Engineer: What surface of the target does the binder cover?

Analyst: A patch of short strands and neighboring loops, mixing charged, polar and hydrophobic side chains, on a (2Fe-2S)-binding protein from Actinomycetota, possibly one domain of it. Structures are modelled, and whether an edit strengthens, weakens or preserves binding is computed, not measured.

Engineer: The target sequence is MAASKVATLGELTDAVPHRVEVDGVPVCLVRFGDEVKAIHDTCSHQEWSLTDGGTVYGNEVECSLHGSAFDLDDGRPSSLPATRPIPTFAVEIDGDAVLLDVHAPTNDAPFPDH

The starting antibody Fv is VH: QVQLQETGGGLVQPGGSMKISCVTSGFKIYVASMSWVRQSPGKGLEWVAEIQMKADGYTTYYAPSVKGRFTVSRDDSQNMVYLQMNNLRAEDTGIYYCAQPKRTYGGFAYWGQGTTVTVSS VL: DIVLTQTPLTLPVSPGQRATISCRASQSLLYGGDNYLNWYQQKPGQPPKLLVHAGSNLYSGVPARFSGSGSGTDFTLTIHPVEPEDFATYYCQQSYEFPLTFGGGTKLEIK

Numbering runs sequentially along each chain. H: marks heavy, L: light, and target residues have no prefix. Round one tries H:K102->Q, H:R103->Y and H:Y105->P in CDR-H3, with framework L:H53->F. What happens?

Analyst: The start has no reliable pose to read contacts from. The predicted effect is negative, and the variant is equally unsettled, leaving no structural explanation. The start remains the baseline.

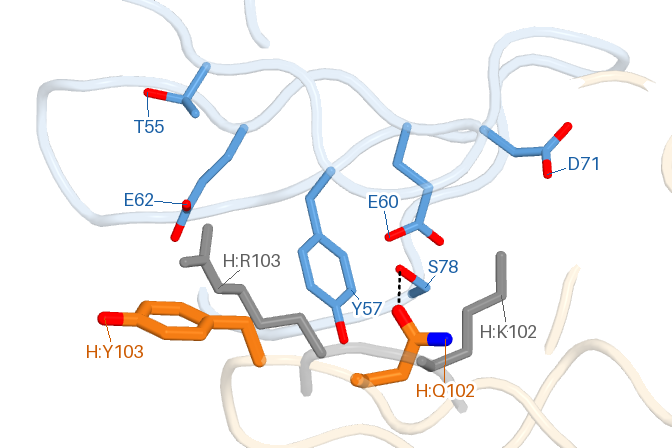
H:R103->Y and H:K102->Q with Y57, E60 and E62; close-ups show old side chains gray, new ones orange and target residues blue. These views use one predicted model apiece and draw its polar contacts as dashes; some don't hold up in repeat predictions, and the text doesn't count them.

Engineer: What about H:K28->Y and H:S33->K, in CDR-H1 of that same unplaced binder?

Analyst: Predicted affinity increases, and both enter the baseline. A defined pose appears: H:Y28 lies against F32 and K37, hydrogen-bonds to E35 and K37, and pairs backbones with G58. H:K33 rests on Y57 and bonds to it through the backbone. Tyrosine's ring and hydroxyl plausibly suit this partly greasy, partly charged spot, though the credit is shared.

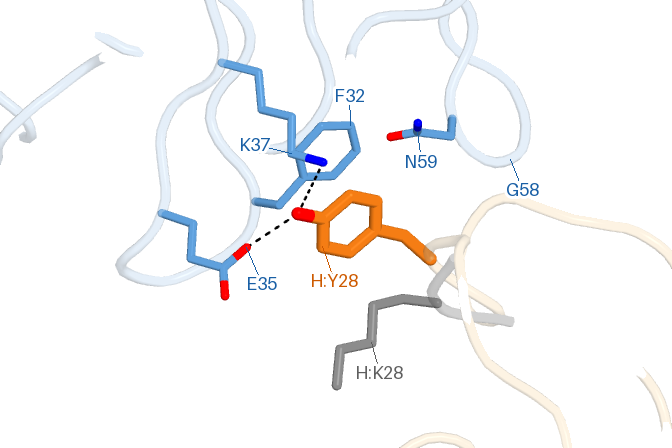
H:K28->Y with F32, E35 and K37, the old binder laid onto the new pose.

Engineer: Suppose H:Y28->K and H:K33->S reverse that, alongside H:A55->Q and L:G32->D, at positions without steady contact?

Analyst: The calculation disfavors it. Lysine keeps only the F32 packing, serine only the backbone bond to Y57, and the other two make no lasting contact. H:R103 also loses its salt bridge to E62. A weaker CDR-H1 grip is the likely cause.

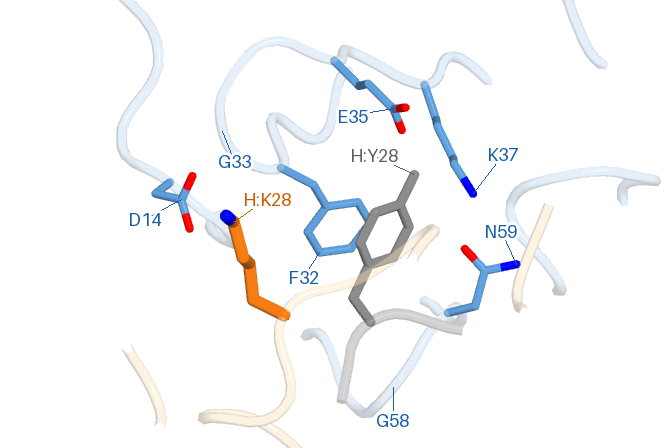
H:Y28->K with F32, E35 and K37.

Engineer: And H:Y28->K and H:K33->S with H:K102->R and L:Y96->L? H:K102 salt-bridges E60 and hydrogen-bonds to S78, while L:Y96 has no steady partner.

Analyst: Predicted affinity decreases sharply, and no dependable pose remains. Losing the CDR-H1 pair probably contributes, but the edits cannot be separated.

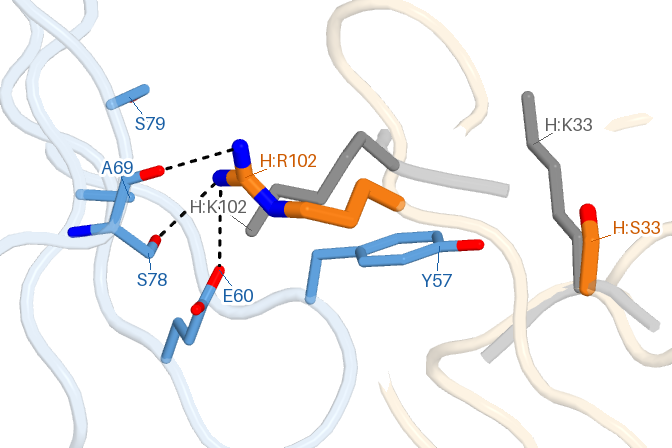
H:K102->R and H:K33->S with Y57, E60 and S78.

Engineer: Next come H:Y30->W and H:V31->Y. The tyrosine hydrogen-bonds to D14 and packs against D14 and F32; the valine sits on G58, backbone bonded to backbone.

Analyst: The predicted effect is strongly negative, with the binder no longer clearly placed. Both side chains grow, perhaps crowding a close fit.

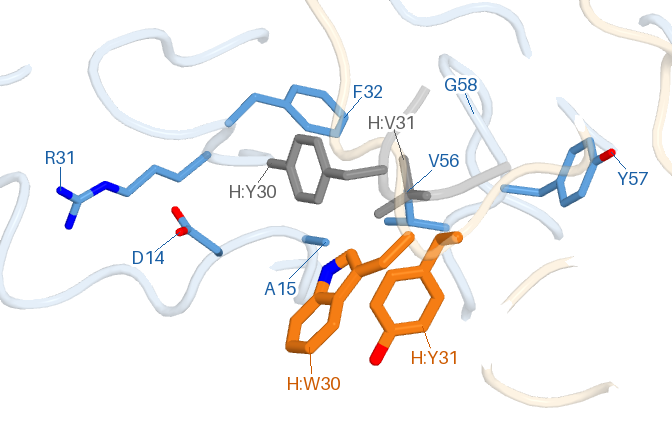
H:V31->Y and H:Y30->W with D14, F32 and G58.

Engineer: How about H:K102->R, at the E60 and S78 contact, with L:L58->F, where the CDR-L2 leucine only grazes S79 and L80?

Analyst: This pair is favored by the calculation and carried forward. Arginine preserves lysine's contacts, while L:F58 settles against L80 and forms a backbone hydrogen bond with it, although L:H53 slips off S79. The broader hydrophobic face may explain the gain, but neither edit is isolated.

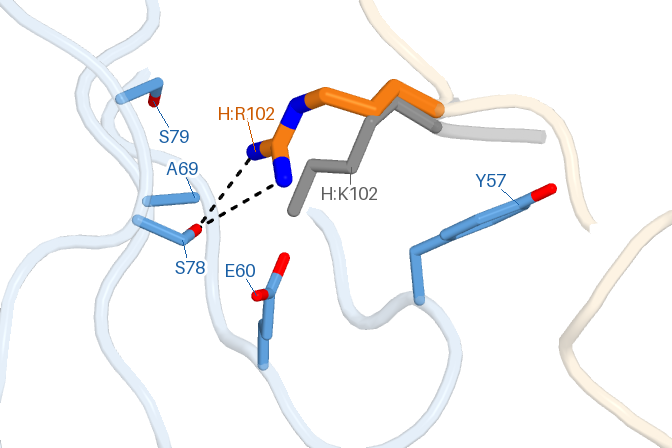
H:K102->R with E60 and S78.

Engineer: Now H:F27->L, H:Y28->G, H:Y30->P and H:R102->Y. The phenylalanine lies on G58, the tyrosines cover F32 and bond to E35, K37 and D14, and arginine pairs with E60.

Analyst: Predicted affinity decreases, and the pose shifts. H:L27 reaches G58 and N59, H:G28 retains just its backbone bond, and H:P30 loses steady contact. H:Y102 packs against E60 and S78 and bonds to D71, which apparently cannot offset the missing rings and salt bridge.

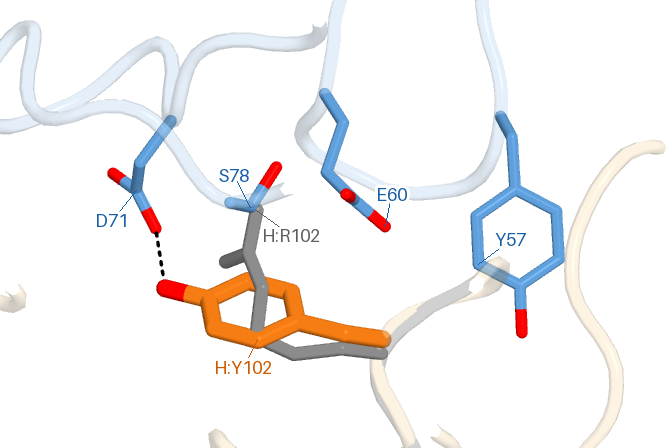
H:R102->Y with E60, D71 and S78, the old binder laid onto the new pose.

Engineer: What does H:Y30->D do alone, where the tyrosine meets D14 and F32?

Analyst: It is heavily disfavored by the calculation, and the pose becomes uncertain. Aspartate removes the ring from F32 and would put negative charge near D14, so lost packing and repulsion are both plausible.

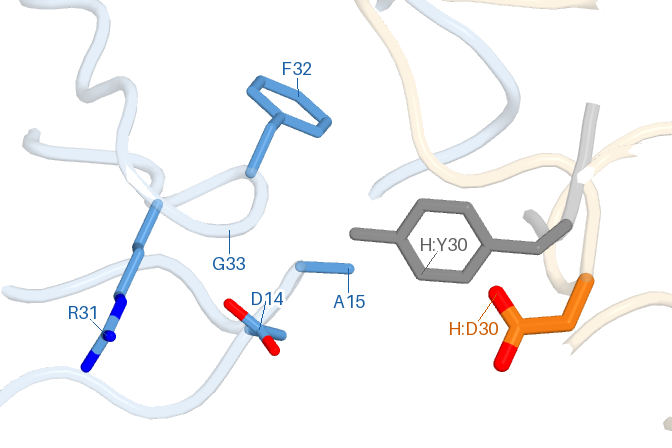
H:Y30->D with D14 and F32.

Engineer: And H:R102->D alone, replacing the partner of E60 and S78?

Analyst: The predicted effect is negative. Aspartate loses both interactions and merely brushes Y57. Added contacts from H:K33 to Y57 and L:H53 to S79 don't compensate, suggesting that E60 prefers a long, positive neighbor.

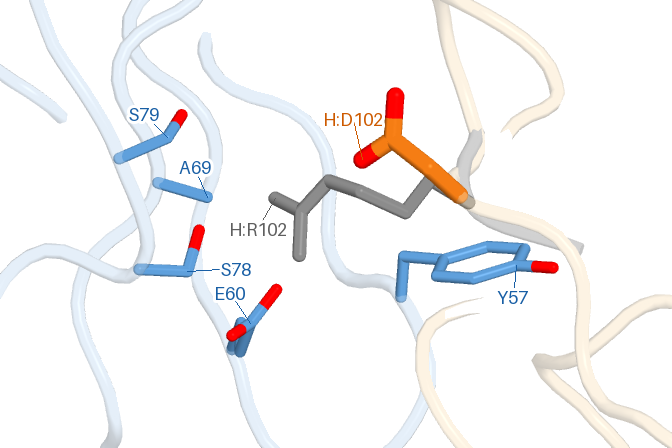
H:R102->D with Y57, E60 and S78.

Engineer: Consider H:Y30->F and H:V31->A, at the D14, F32 and G58 contacts, with L:Y59->L and L:S60->L. L:Y59 skims S78; L:S60 rests on it and bonds to the P77 backbone.

Analyst: Predicted affinity falls steeply. H:F30 trades D14 and F32 for A15, and H:A31 keeps the backbone bond without the packing. L:L59 still skims S78, while L:L60 exchanges serine's contacts for packing on P77, L80 and T83. The missing H:Y30 hydroxyl may matter, as one of several losses.

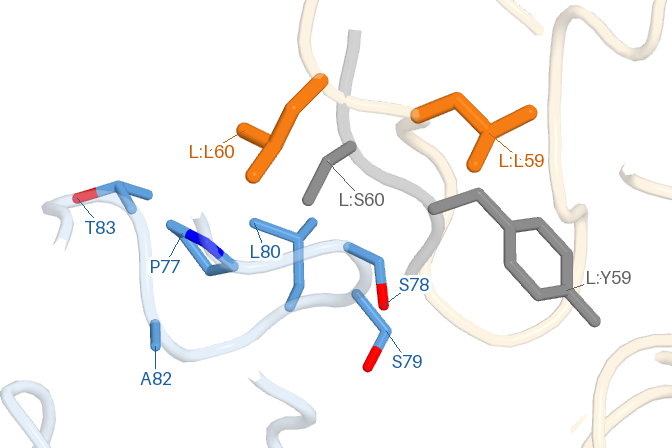
L:S60->L and L:Y59->L with P77, S78, L80 and T83.

Engineer: What about H:Y30->L, H:R102->K, H:Y110->R and L:S60->V? The old residues bond to D14, salt-bridge E60, graze E60 and bond to P77, respectively.

Analyst: The calculation strongly disfavors them and yields no trustworthy pose. Lysine served at H:102 earlier, so suspicion falls more on losing H:Y30, without clearing the other edits.

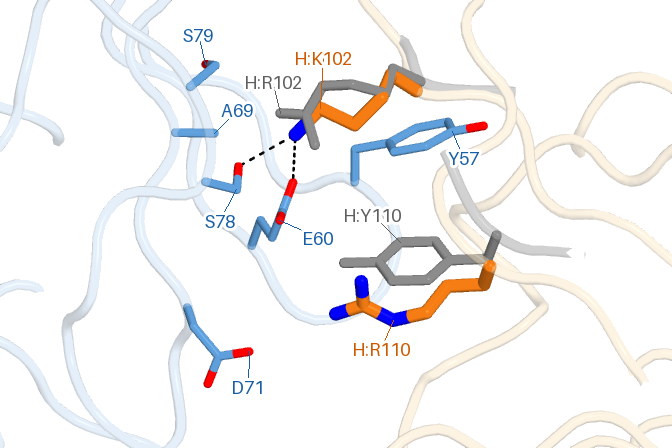
H:R102->K and H:Y110->R with E60, D71 and S78.

Engineer: Does L:N57->L matter, where the asparagine hardly reaches L80?

Analyst: Predicted affinity is essentially unchanged, so the baseline stays. Leucine's contact with L80 is just as faint, perhaps too faint for its hydrophobicity to help.

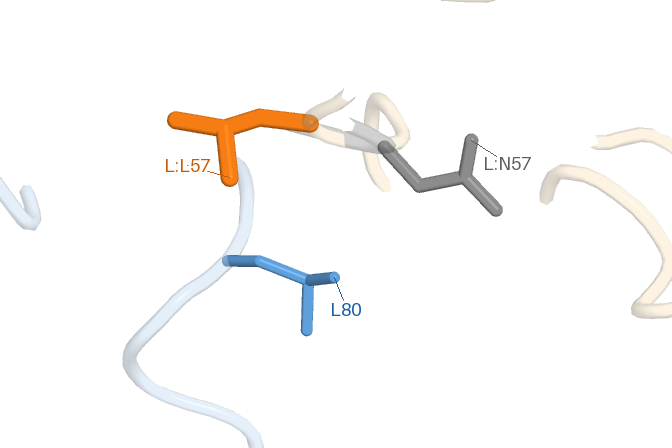
L:N57->L with L80.

Engineer: Then H:V31->E, where valine lies against G58, and L:Y59->S, at the edge of S78?

Analyst: The predicted effect is large and negative, leaving no settled pose. Glutamate may pay to bury its charge where a compact valine fits, though the serine could contribute.

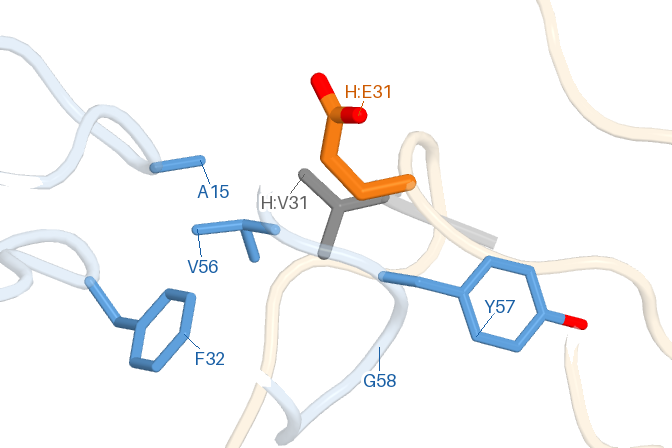
H:V31->E with F32, Y57 and G58.

Engineer: Take H:F108->L and L:G32->D, both without steady contact, plus L:N57->L, barely at L80, and L:S60->R, at P77 and S78.

Analyst: Predicted affinity increases, and all four join the baseline. L:R60 salt-bridges E60, pairs backbones with S78 and packs against S78 and R76, despite R76's like charge. L:L57 now rests on L80, L:Y59 on S78 and L:H53 on S79; H:L108 and L:D32 still lack steady partners. A closer fit along this target loop seems the likeliest reason, with no single edit established as the cause.

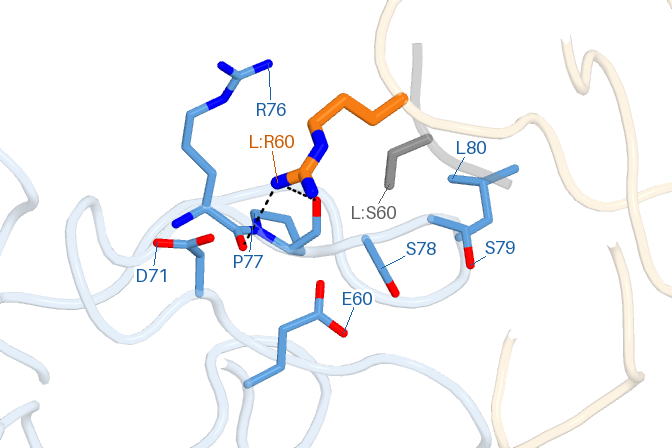
L:S60->R with E60, R76 and S78.

Engineer: What of L:Y59->R, with that tyrosine now lying on S78?

Analyst: The predicted effect is about neutral, and tyrosine stays. Arginine only brushes S78 and S79, so this ring's packing appears to contribute little.

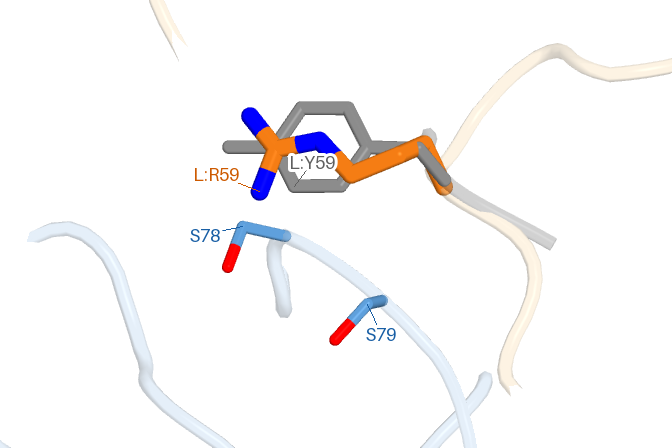
L:Y59->R with S78 and S79.

Engineer: And L:Y31->D in CDR-L1, where tyrosine has no steady target contact?

Analyst: The calculation favors it, making it the new baseline. Aspartate has no steady contact either, so the interface doesn't explain the gain.

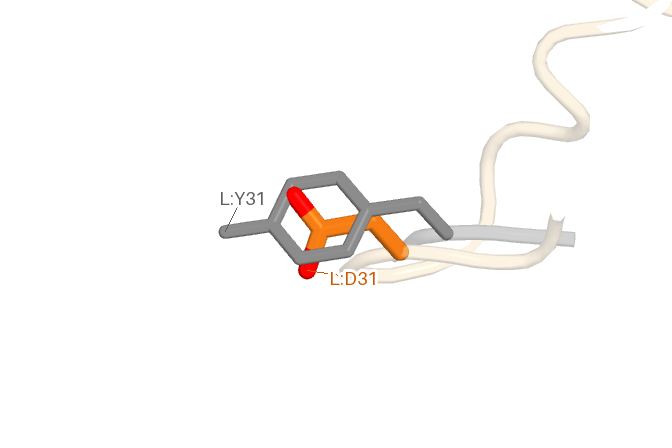
L:Y31->D, with no target residue close enough to draw.

Engineer: How do H:Y28->K, L:G55->A, L:L57->T and L:F58->L fare? H:Y28 engages F32, E35, K37 and G58, L:G55 has no steady partner, and the other two lie on L80.

Analyst: Predicted affinity decreases greatly. H:K28 scarcely reaches F32 and E35, and L:L58 loses the backbone bond and close packing with L80. L:T57 keeps its contact, and L:A55 gains none. Removing rings from both chains probably loosens the complex, despite a new salt bridge from L:R60 to D74.

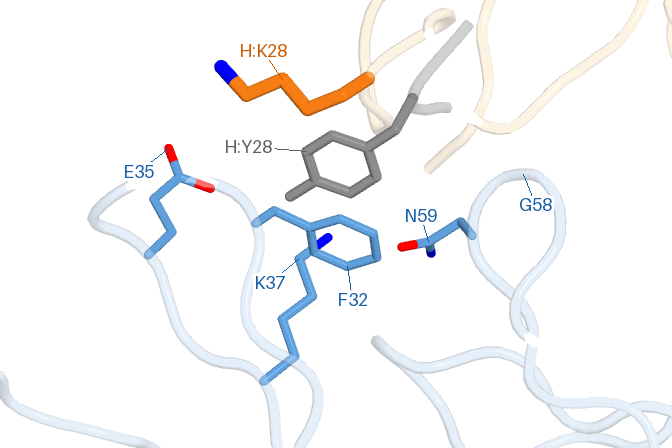
H:Y28->K with F32, E35 and K37.

Engineer: Which design comes out best?

Analyst: The baseline from round sixteen, with a confidently modelled interface and predicted binding far better than the start's. It carries H:K28->Y, H:S33->K, H:K102->R, H:F108->L, L:Y31->D, L:G32->D, L:N57->L, L:L58->F and L:S60->R.

Its sequence is VH: QVQLQETGGGLVQPGGSMKISCVTSGFYIYVAKMSWVRQSPGKGLEWVAEIQMKADGYTTYYAPSVKGRFTVSRDDSQNMVYLQMNNLRAEDTGIYYCAQPRRTYGGLAYWGQGTTVTVSS VL: DIVLTQTPLTLPVSPGQRATISCRASQSLLDDGDNYLNWYQQKPGQPPKLLVHAGSLFYRGVPARFSGSGSGTDFTLTIHPVEPEDFATYYCQQSYEFPLTFGGGTKLEIK

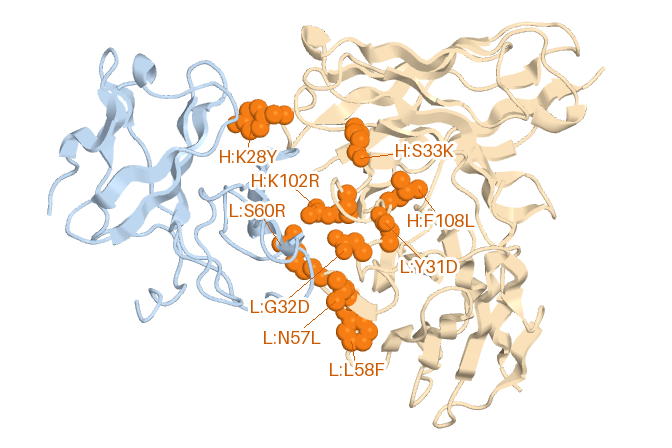
The final complex, target pale blue and binder pale orange, with side chains that differ from the start as orange spheres.

Engineer: So what does this target want from a binder?

Analyst: The predictions favor tyrosines at H:28 and H:30, packing on F32 while bonding to E35, K37 and D14. They favor compact H:V31 against G58, and long H:K33 against Y57, which H:A32, H:M53 and H:R103 also cover. In CDR-H3, positive side chains suit the acids: H:R102 meets E60, and H:R103 meets E62.

On the light chain, they favor hydrophobic L:L57 and L:F58 on L80, and L:R60 along S78, although its E60 salt bridge is absent from the final model. L:59 tolerates arginine, and L:D31 helps for no visible reason.

The clearest things to avoid are aspartates at H:30 and H:102, each disfavored alone. Replacing H:Y28, or making H:31 bulky, tiny or charged, also accompanies predicted losses, though only in combination with other edits.